# A nanobody against a RusA family endonuclease

The starting design is a 120-residue nanobody (VHH) that lays CDR1 and CDR2 along a target helix, while CDR3 reaches a neighboring loop and strand. Its target is a RusA family crossover junction endodeoxyribonuclease from Clostridioides mangenotii.

Target: MKVEFTIPGECVSKDRPRFNNGHARTTDKTRYFEQSIKYLYGKRHYFEGLIIVSIDIYSKKPKNPSYIRPTKKDIDNMVKAVLDGLNGKAFKDDRYICELHASKHYSNDPRVEVTIEDLI

Starting binder: QVQLQESGGGLVQPGGSLRLSCAASGSIEDIPLFGWYRQAPGKQREQVATIIPEDFTNYADSVKGRFTISRDNAKNTVYLQMNSLKPEDTAVYYCNAVEPTYYGSNKSSWGQGTQVTVSS

A model of the two together, with the target as the first chain:
């Protein structure tokens, strides 16, 4: 089984838990992003086995980019936000991801493209 | 696929208000994501505001505190209340609906747009 799925808009970067009186917390933008993923995934296939996940992130190009690819947000934190949105909705737990591919790019159409596929 | 028709654009002085309406061809109850986008001449289309179920909303920084997105499922209509309008808000405004699919990419539906002009 293979699911291809697009999340419109800018990807967030998941903040590391710390600060704010020593308590970890999720920002409103992160909470919105994760919730939007759950609604946009909808009633698509629920994966019950080992999976391969690909996440391609497209960000708006700034006026004067220093590089041909985005560098402002760490890709691992962006991937974390996407996976947390999918967790419990597309699959039980991200521990079943045996292969993970990620990329980040500039685009005039900011979005995240996600592919989830059974290993076997 | 849902059809969308925007209305409520026009000419307004700086500091003024407008309310845009986006009428859908059918029930919007099961559509998880609506957005308002805008495009000024010679510029890329940009996301202005989005709304998901439970009236969870997200805004571009440039409009936060001035614009309010809302939805009325009984009237199959999405609104954008625009207050404290500035010349920089001049653009064609588009309504967007994003519907999940079971196997494929999400379906994205766009209206034809309504012109908003903020000029003294």
């Amino acid at each position: 089984m293979k699911v291809e799925f697009t999340i419109p808009g800018e990807c967030v970067s998941k903040d590391r838990p710390r600060f704010n009186n020593g308590h970890a917390r999720t920002t409103d933008k992160t909470r919105y992003f994760e919730q939007s993923i759950k609604y946009l995934y909808g009633k698509r296939h629920y994966f019950e086995g080992l999976i391969i996940v690909s996440i391609d992130i497209y960000s708006k190009k700034p006026k004067n980019p220093s590089y041909i690819r985005p560098t402002k947000k760490d890709i691992d934190n962006m991937v974390k936000a996407v996976l947390d949105g999918l967790n419990g909705k597309a699959f039980k737990d991200d521990r079943y991801i045996c292969e993970l591919h990620a990329s980040k790019h500039y685009s005039n159409d900011p979005r995240v493209e996600v592919t989830i596929e059974d290993l076997i | 696929q849902v059809q969308l028709q925007e209305s409520g654009g026009g000419l307004v002085q700086p500091g003024g208000s407008l309310r845009l309406s986006c009428a859908a061809s059918g029930s919007i109850e099961d559509i998880p994501l609506f957005g308002w986008y805008r495009q000024a001449p010679g510029k890329q289309r940009e996301q202005v505001a989005t709304i998901i179920p439970e009236d969870f909303t997200n805004y571009a920084d440039s409009v936060k505190g001035r614009f309010t997105i809302s939805r009325d499922n009984a009237k199959n209509t999405v609104y954008l209340q625009m207050n404290s309008l500035k010349p920089e808000d001049t653009a064609v405004y588009y309504c967007n609906a994003v519907e999940p699919t079971y196997y494929g990419s999400n379906k994205s539906s766009w209206g034809q747009g309504t012109q908003v002009t903020v000029s003294s």

None of these binders has been made or tested, so all structures and binding effects are predictions. Numbering is sequential along each chain rather than by an antibody scheme.

Binder T50, I52, F56 and N58 surround target Y32. Further along the helix, binder P32, I52 and P53 meet target Y39, and binder L33 and V98 meet target L40. CDR3 hydrogen-bonds to target R44 and T6.

Every replacement is in the binder. Each mutant is built on and compared with the baseline, the best design so far.

## The helix face

Q: Binder L33 rests on target P8 and L40, and binder P53 on target Y39. Is L33R/P53N an upgrade or a downgrade?

A: A large predicted downgrade, with no reliable binding arrangement. Both replacements put polar groups at hydrophobic contacts, and either could be responsible.

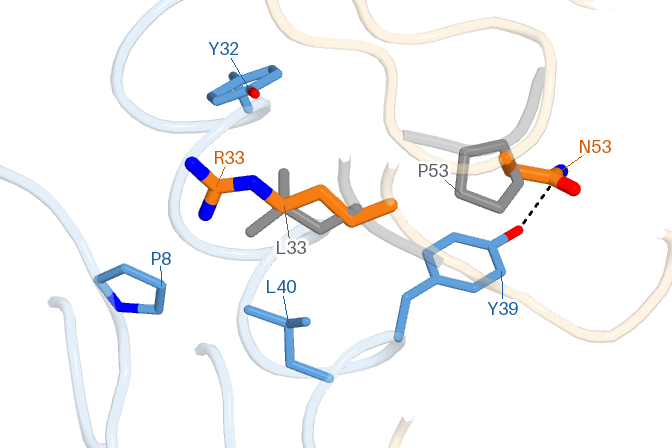
L33R/P53N near target P8, Y32, Y39 and L40, with old side chains gray, new ones orange and target residues blue. Only one of the repeated predictions is pictured each time, with dashes for its possible hydrogen bonds; the discussion ignores those that don't recur across predictions.

Q: Binder N58 hydrogen-bonds to target K29 and touches target Y32. Is binding diminished in N58D?

A: Yes, it is predicted to be. D58 keeps the Y32 contact and forms a salt bridge with K29, so the contacts alone do not explain the loss. Perhaps the bridge fails to repay the cost of stripping water from a charge.

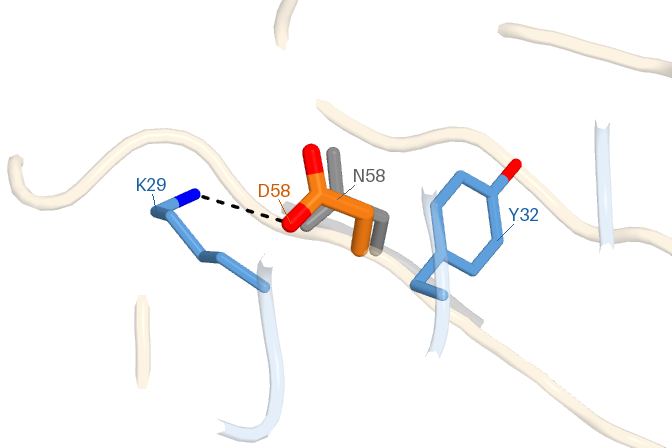
N58D beside target K29 and Y32.

Q: Binder P32, in CDR1, lies against target Y39. Does P32E affect binding?

A: It seems to: predicted binding weakens sharply. E32 still touches Y39 and adds a backbone hydrogen bond, but the binder shifts, and its I52 and P53 lose that tyrosine. Proline's compact, rigid ring may keep both loops seated together.

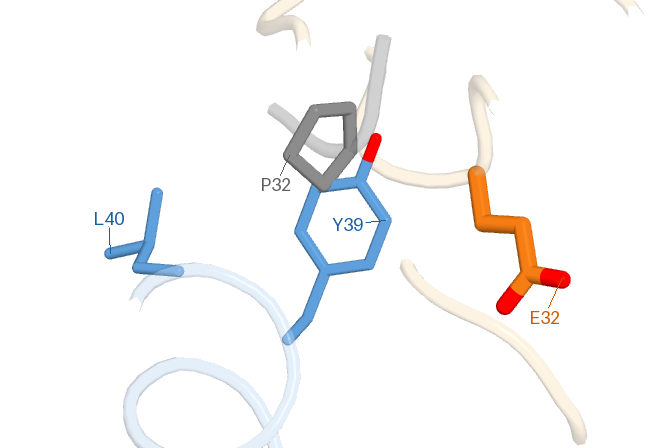
P32E beside target Y39 and L40.

## Between helix, loop and strand

Q: Binder T50 hydrogen-bonds to target Y32, and binder T101 makes a backbone hydrogen bond with target R44. What would happen with T50P/T101F?

A: Binding is expected to weaken greatly. F101 keeps its bond and leans on R44, whereas P50 touches Y32 without bonding to it. The missing hydroxyl is a plausible cause, though F101 cannot be cleared.

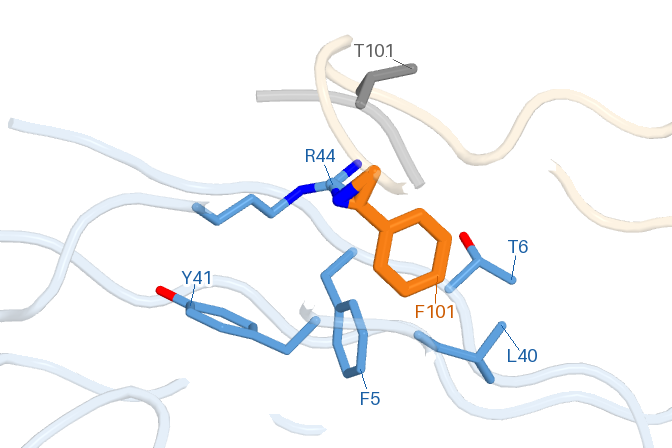
T101F with target F5, T6, L40, Y41 and R44.

Q: Binder Y102 sits against target K43, while binder S105 grazes target E4, T6 and R44. How does Y102N/S105F stack up against the baseline?

A: Behind it in predicted binding. F105 gains contact with E4, but N102 only brushes K43 and R44. Lost packing at 102 or a poor aromatic fit at 105 could account for this.

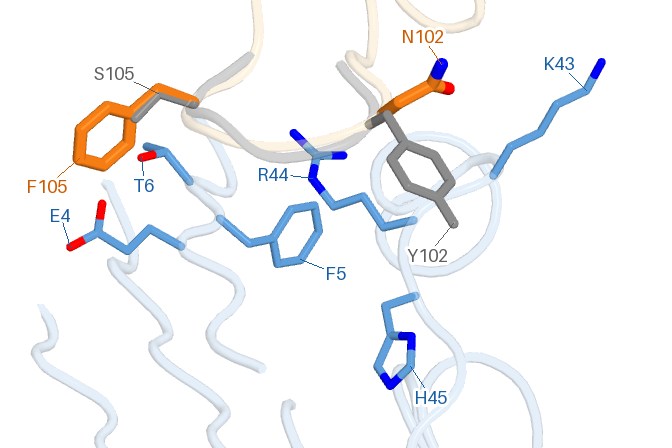
Y102N/S105F near target E4, T6, K43 and R44.

Q: Binder P32 touches target Y39, and binder T50 bonds to target Y32. Is P32W/T50W a step up or down?

A: A long step down in the model, which finds no convincing complex. Tryptophan is probably too bulky for at least one of these sites.

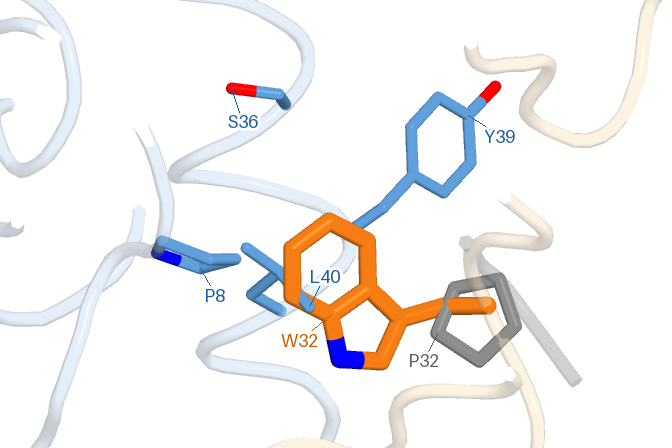
P32W laid onto the baseline's pose, near target P8, S36, Y39 and L40.

Q: Binder L33 contacts target P8 and L40, while binder T57 skims target Y32. Does L33P/T57W diminish binding?

A: Yes, severely by prediction, and the binder has no dependable placement. Proline could shorten the hydrophobic reach at 33 or distort the backbone, but the tryptophan may contribute too.

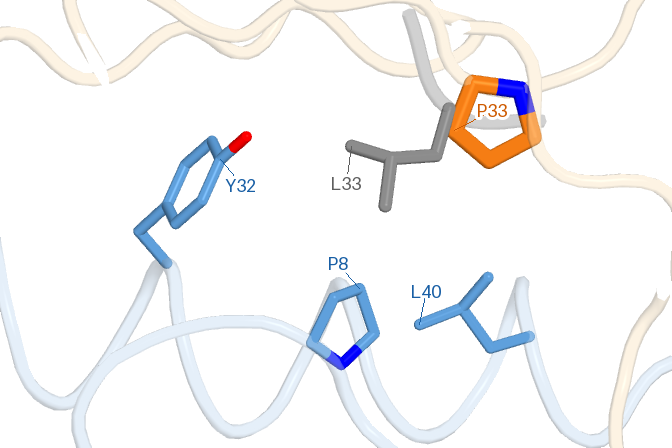
L33P laid onto the baseline's pose, near target P8, Y32 and L40.

Q: Binder S105 makes only glancing contact with target E4, T6 and R44. Does S105N make a difference?

A: It seems to: predicted binding improves, and S105N enters the baseline. N105 remains a light contact, now also reaching target F5, while binder N106 moves a hydrogen bond from the backbone of target T6 to that of target L40. The benefit may be indirect, through how CDR3 settles.

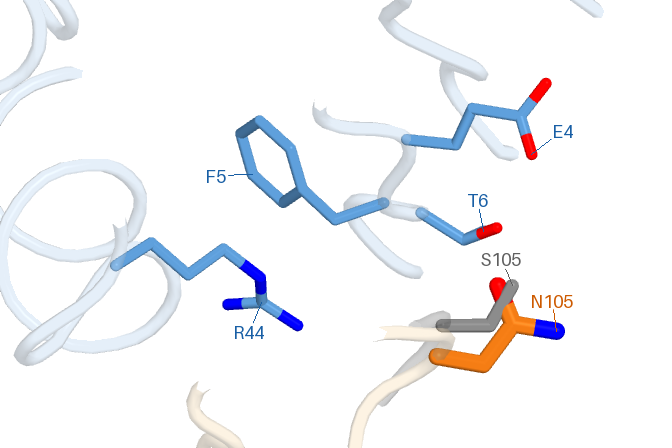
S105N beside target E4, F5, T6 and R44.

## Around target R31 and Y32, and across to CDR3

Q: Binder F56 lies on target R31 and Y32, and binder Y103 on target M1. Suppose F56Y/Y103F were introduced: what would follow?

A: Much weaker binding is expected. Y56 keeps Y32 but loses R31, and F103 has no lasting target contact. Just one hydroxyl is added and another removed, and either lost contact may matter.

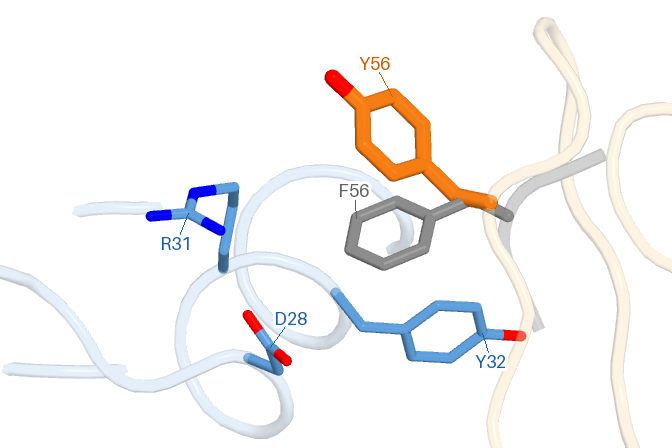
F56Y near target D28, R31 and Y32.

Q: Binder I52 spans target Y32, Q35, S36 and Y39, binder F56 meets target R31 and Y32, and binder Y102 meets target K43. How does I52L/F56D/Y102V compare with the baseline?

A: It comes out ahead in the prediction, and all three replacements carry forward. L52 keeps the same partners, D56 forms a salt bridge with R31 while still touching Y32, and V102 only grazes K43 and R44. Binder T50 also gains a backbone hydrogen bond with Y32.

The charge pairing is an attractive explanation, but no replacement is isolated. Evidently a design can improve without tyrosine at 102, and despite binder Y103 losing target M1, as it does here.

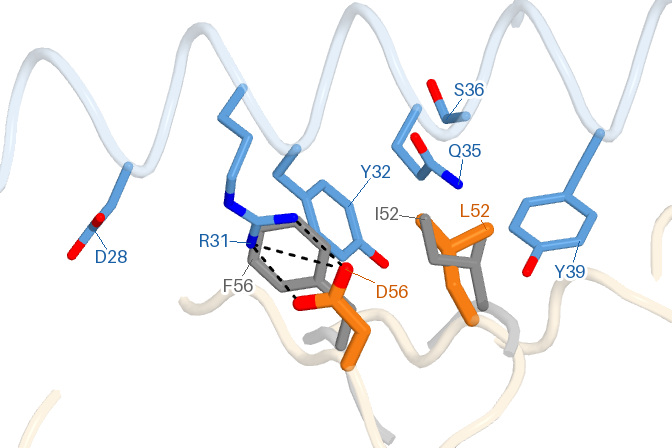
I52L/F56D near target R31, Y32, Q35, S36 and Y39.

Q: Binder D56 pairs with target R31, binder N58 bonds to target K29, and both touch target Y32. Binder V98 touches target L40. Is D56V/N58L/V98Y an upgrade or a downgrade?

A: A steep computed downgrade, leaving no credible docked arrangement. Two basic residues lose their polar partners, and tyrosine may crowd L40; these effects cannot be separated.

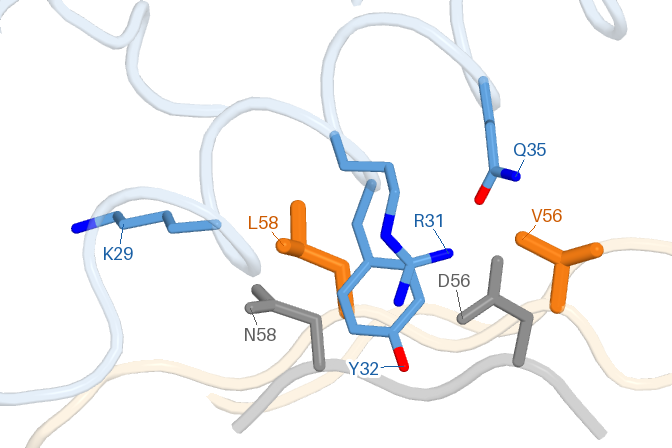
D56V/N58L near target K29, R31, Y32 and Q35.

Q: Binder N105 brushes target E4, F5, T6 and R44, while binder N106 hydrogen-bonds to R44 and the backbone of target L40. Is binding diminished in N105T/N106S?

A: Yes, the predicted loss is large. T105 gains a backbone-to-backbone bond with E4, and S106 keeps R44, but the L40 bond disappears, as does one from binder T101 to R44. Serine may be too short to bridge two partners.

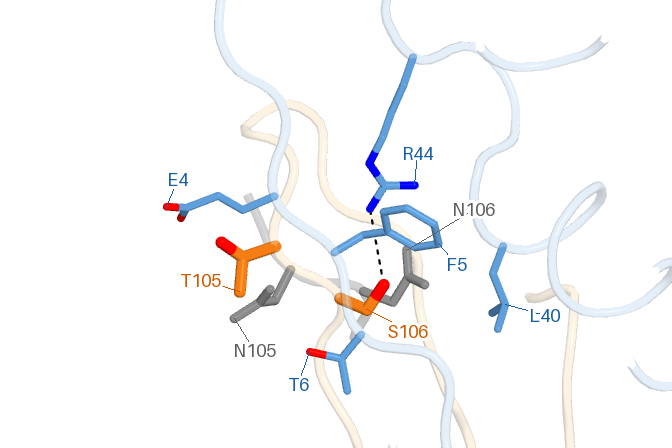
N105T/N106S near target E4, F5, T6, L40 and R44.

## Target Y39, L40 and their surroundings

Q: In the current baseline, binder L33 touches only target L40, and binder E54 has no consistent partner. Does L33M/E54D affect binding?

A: It seems to: modelled binding strengthens, and both replacements join the baseline. M33 reaches target P8 as well as L40, and D54 settles against target Y39. Binder P32 gains L40 and binder N106 gains target F5, although some hydrogen bonds to target Y32 and R44 lapse. Closer packing, perhaps helped by methionine's flexible chain, may outweigh them, but the credit cannot be divided.

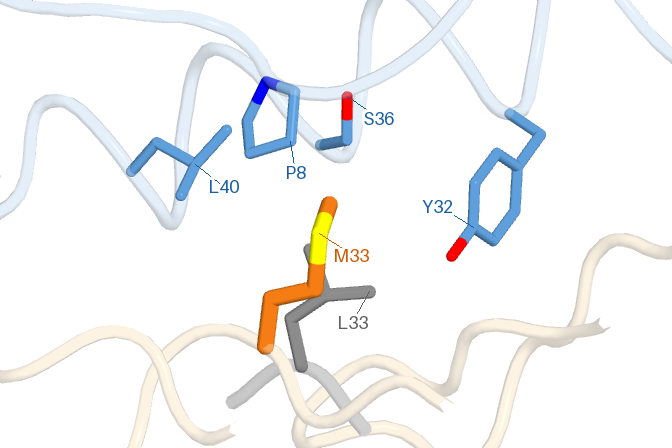
L33M near target P8, Y32, S36 and L40.

Q: Binder I51 is only marginally in contact with target Y32. What would I51Y do?

A: It is expected to weaken binding drastically, and no trustworthy pose emerges. So light a contact does not explain this. The position usually faces a nanobody's core, where tyrosine could disturb the support for CDR2.

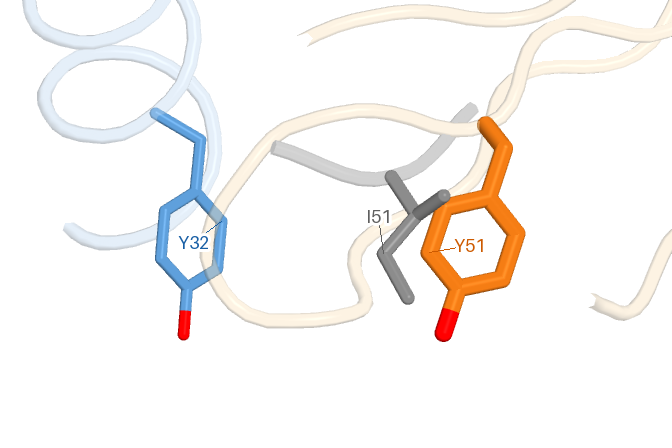
I51Y beside target Y32.

Q: Binder P53 rests on target Y39. Binder N106 now lies against target F5 and T6, bonding to the T6 backbone and target R44. How does P53G/N106Q stack up?

A: Far behind the baseline by prediction, with the binder's position unresolved. Glycine removes a ring and loosens CDR2, while glutamine's extra carbon may misplace the amide. Either could suffice.

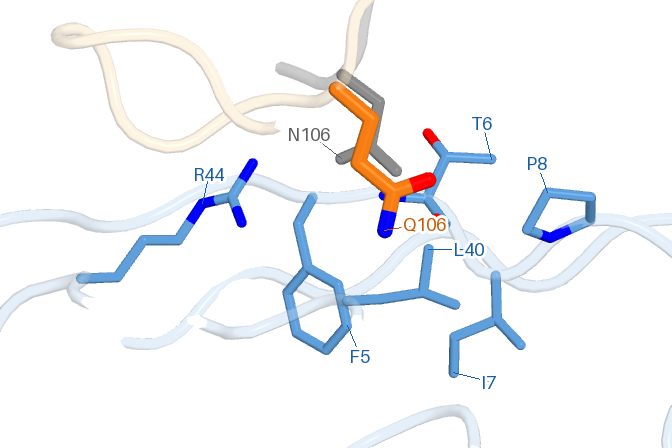
N106Q laid onto the baseline's pose, near target F5, T6, L40 and R44.

Q: Binder V98 touches target L40, and binder G104 makes a backbone bond with target R44. Binder N105 now contacts target F5 and hydrogen-bonds to target T6. Is V98L/G104P/N105F an upgrade or a downgrade?

A: A major predicted downgrade, without a well-defined complex. Proline restricts the backbone, phenylalanine cannot make asparagine's side-chain bonds, and leucine adds bulk. Any of these might unseat CDR3.

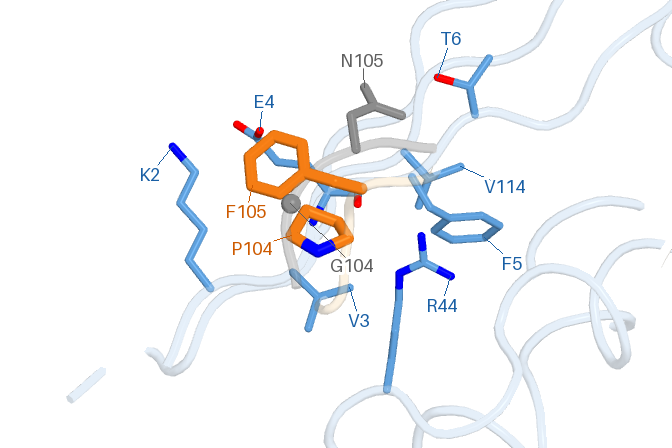
G104P/N105F laid onto the baseline's pose, near target E4, F5, T6 and R44.

## What this target wants

The best design carries L33M/I52L/E54D/F56D/Y102V/S105N. It is predicted to bind far better than the start, with a confidently modelled interface.

Final binder: QVQLQESGGGLVQPGGSLRLSCAASGSIEDIPMFGWYRQAPGKQREQVATILPDDDTNYADSVKGRFTISRDNAKNTVYLQMNSLKPEDTAVYYCNAVEPTVYGNNKSSWGQGTQVTVSS

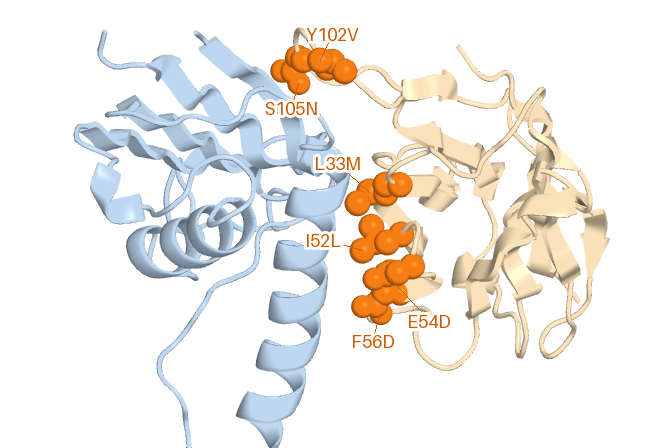
The whole final complex, target pale blue and binder pale orange, with side chains that differ from the start as orange spheres.

Along the helix, the predictions favor nonpolar side chains of modest size: binder P32, L52 and P53 around target Y39, and binder M33 and V98 against target L40. Near target Y32 and K29, they favor neutral hydrogen-bonding groups at binder T50 and N58. Aspartate is accommodated at binder 54 and 56, though D56 ends up touching only Y32, without its salt bridge.

In CDR3, they favor asparagines at 105 and 106 against target F5 and T6, with binder T101, G104 and N106 bonding to target R44. Of the retained replacements, only S105N is tested alone.

The clearest things to avoid are glutamate at binder 32, aspartate at 58 and tyrosine at 51. Mutants that add aromatic bulk or introduce proline also fare poorly in the predictions, though mostly in combinations. An extra salt bridge or hydrogen bond counts for little unless the surrounding fit holds.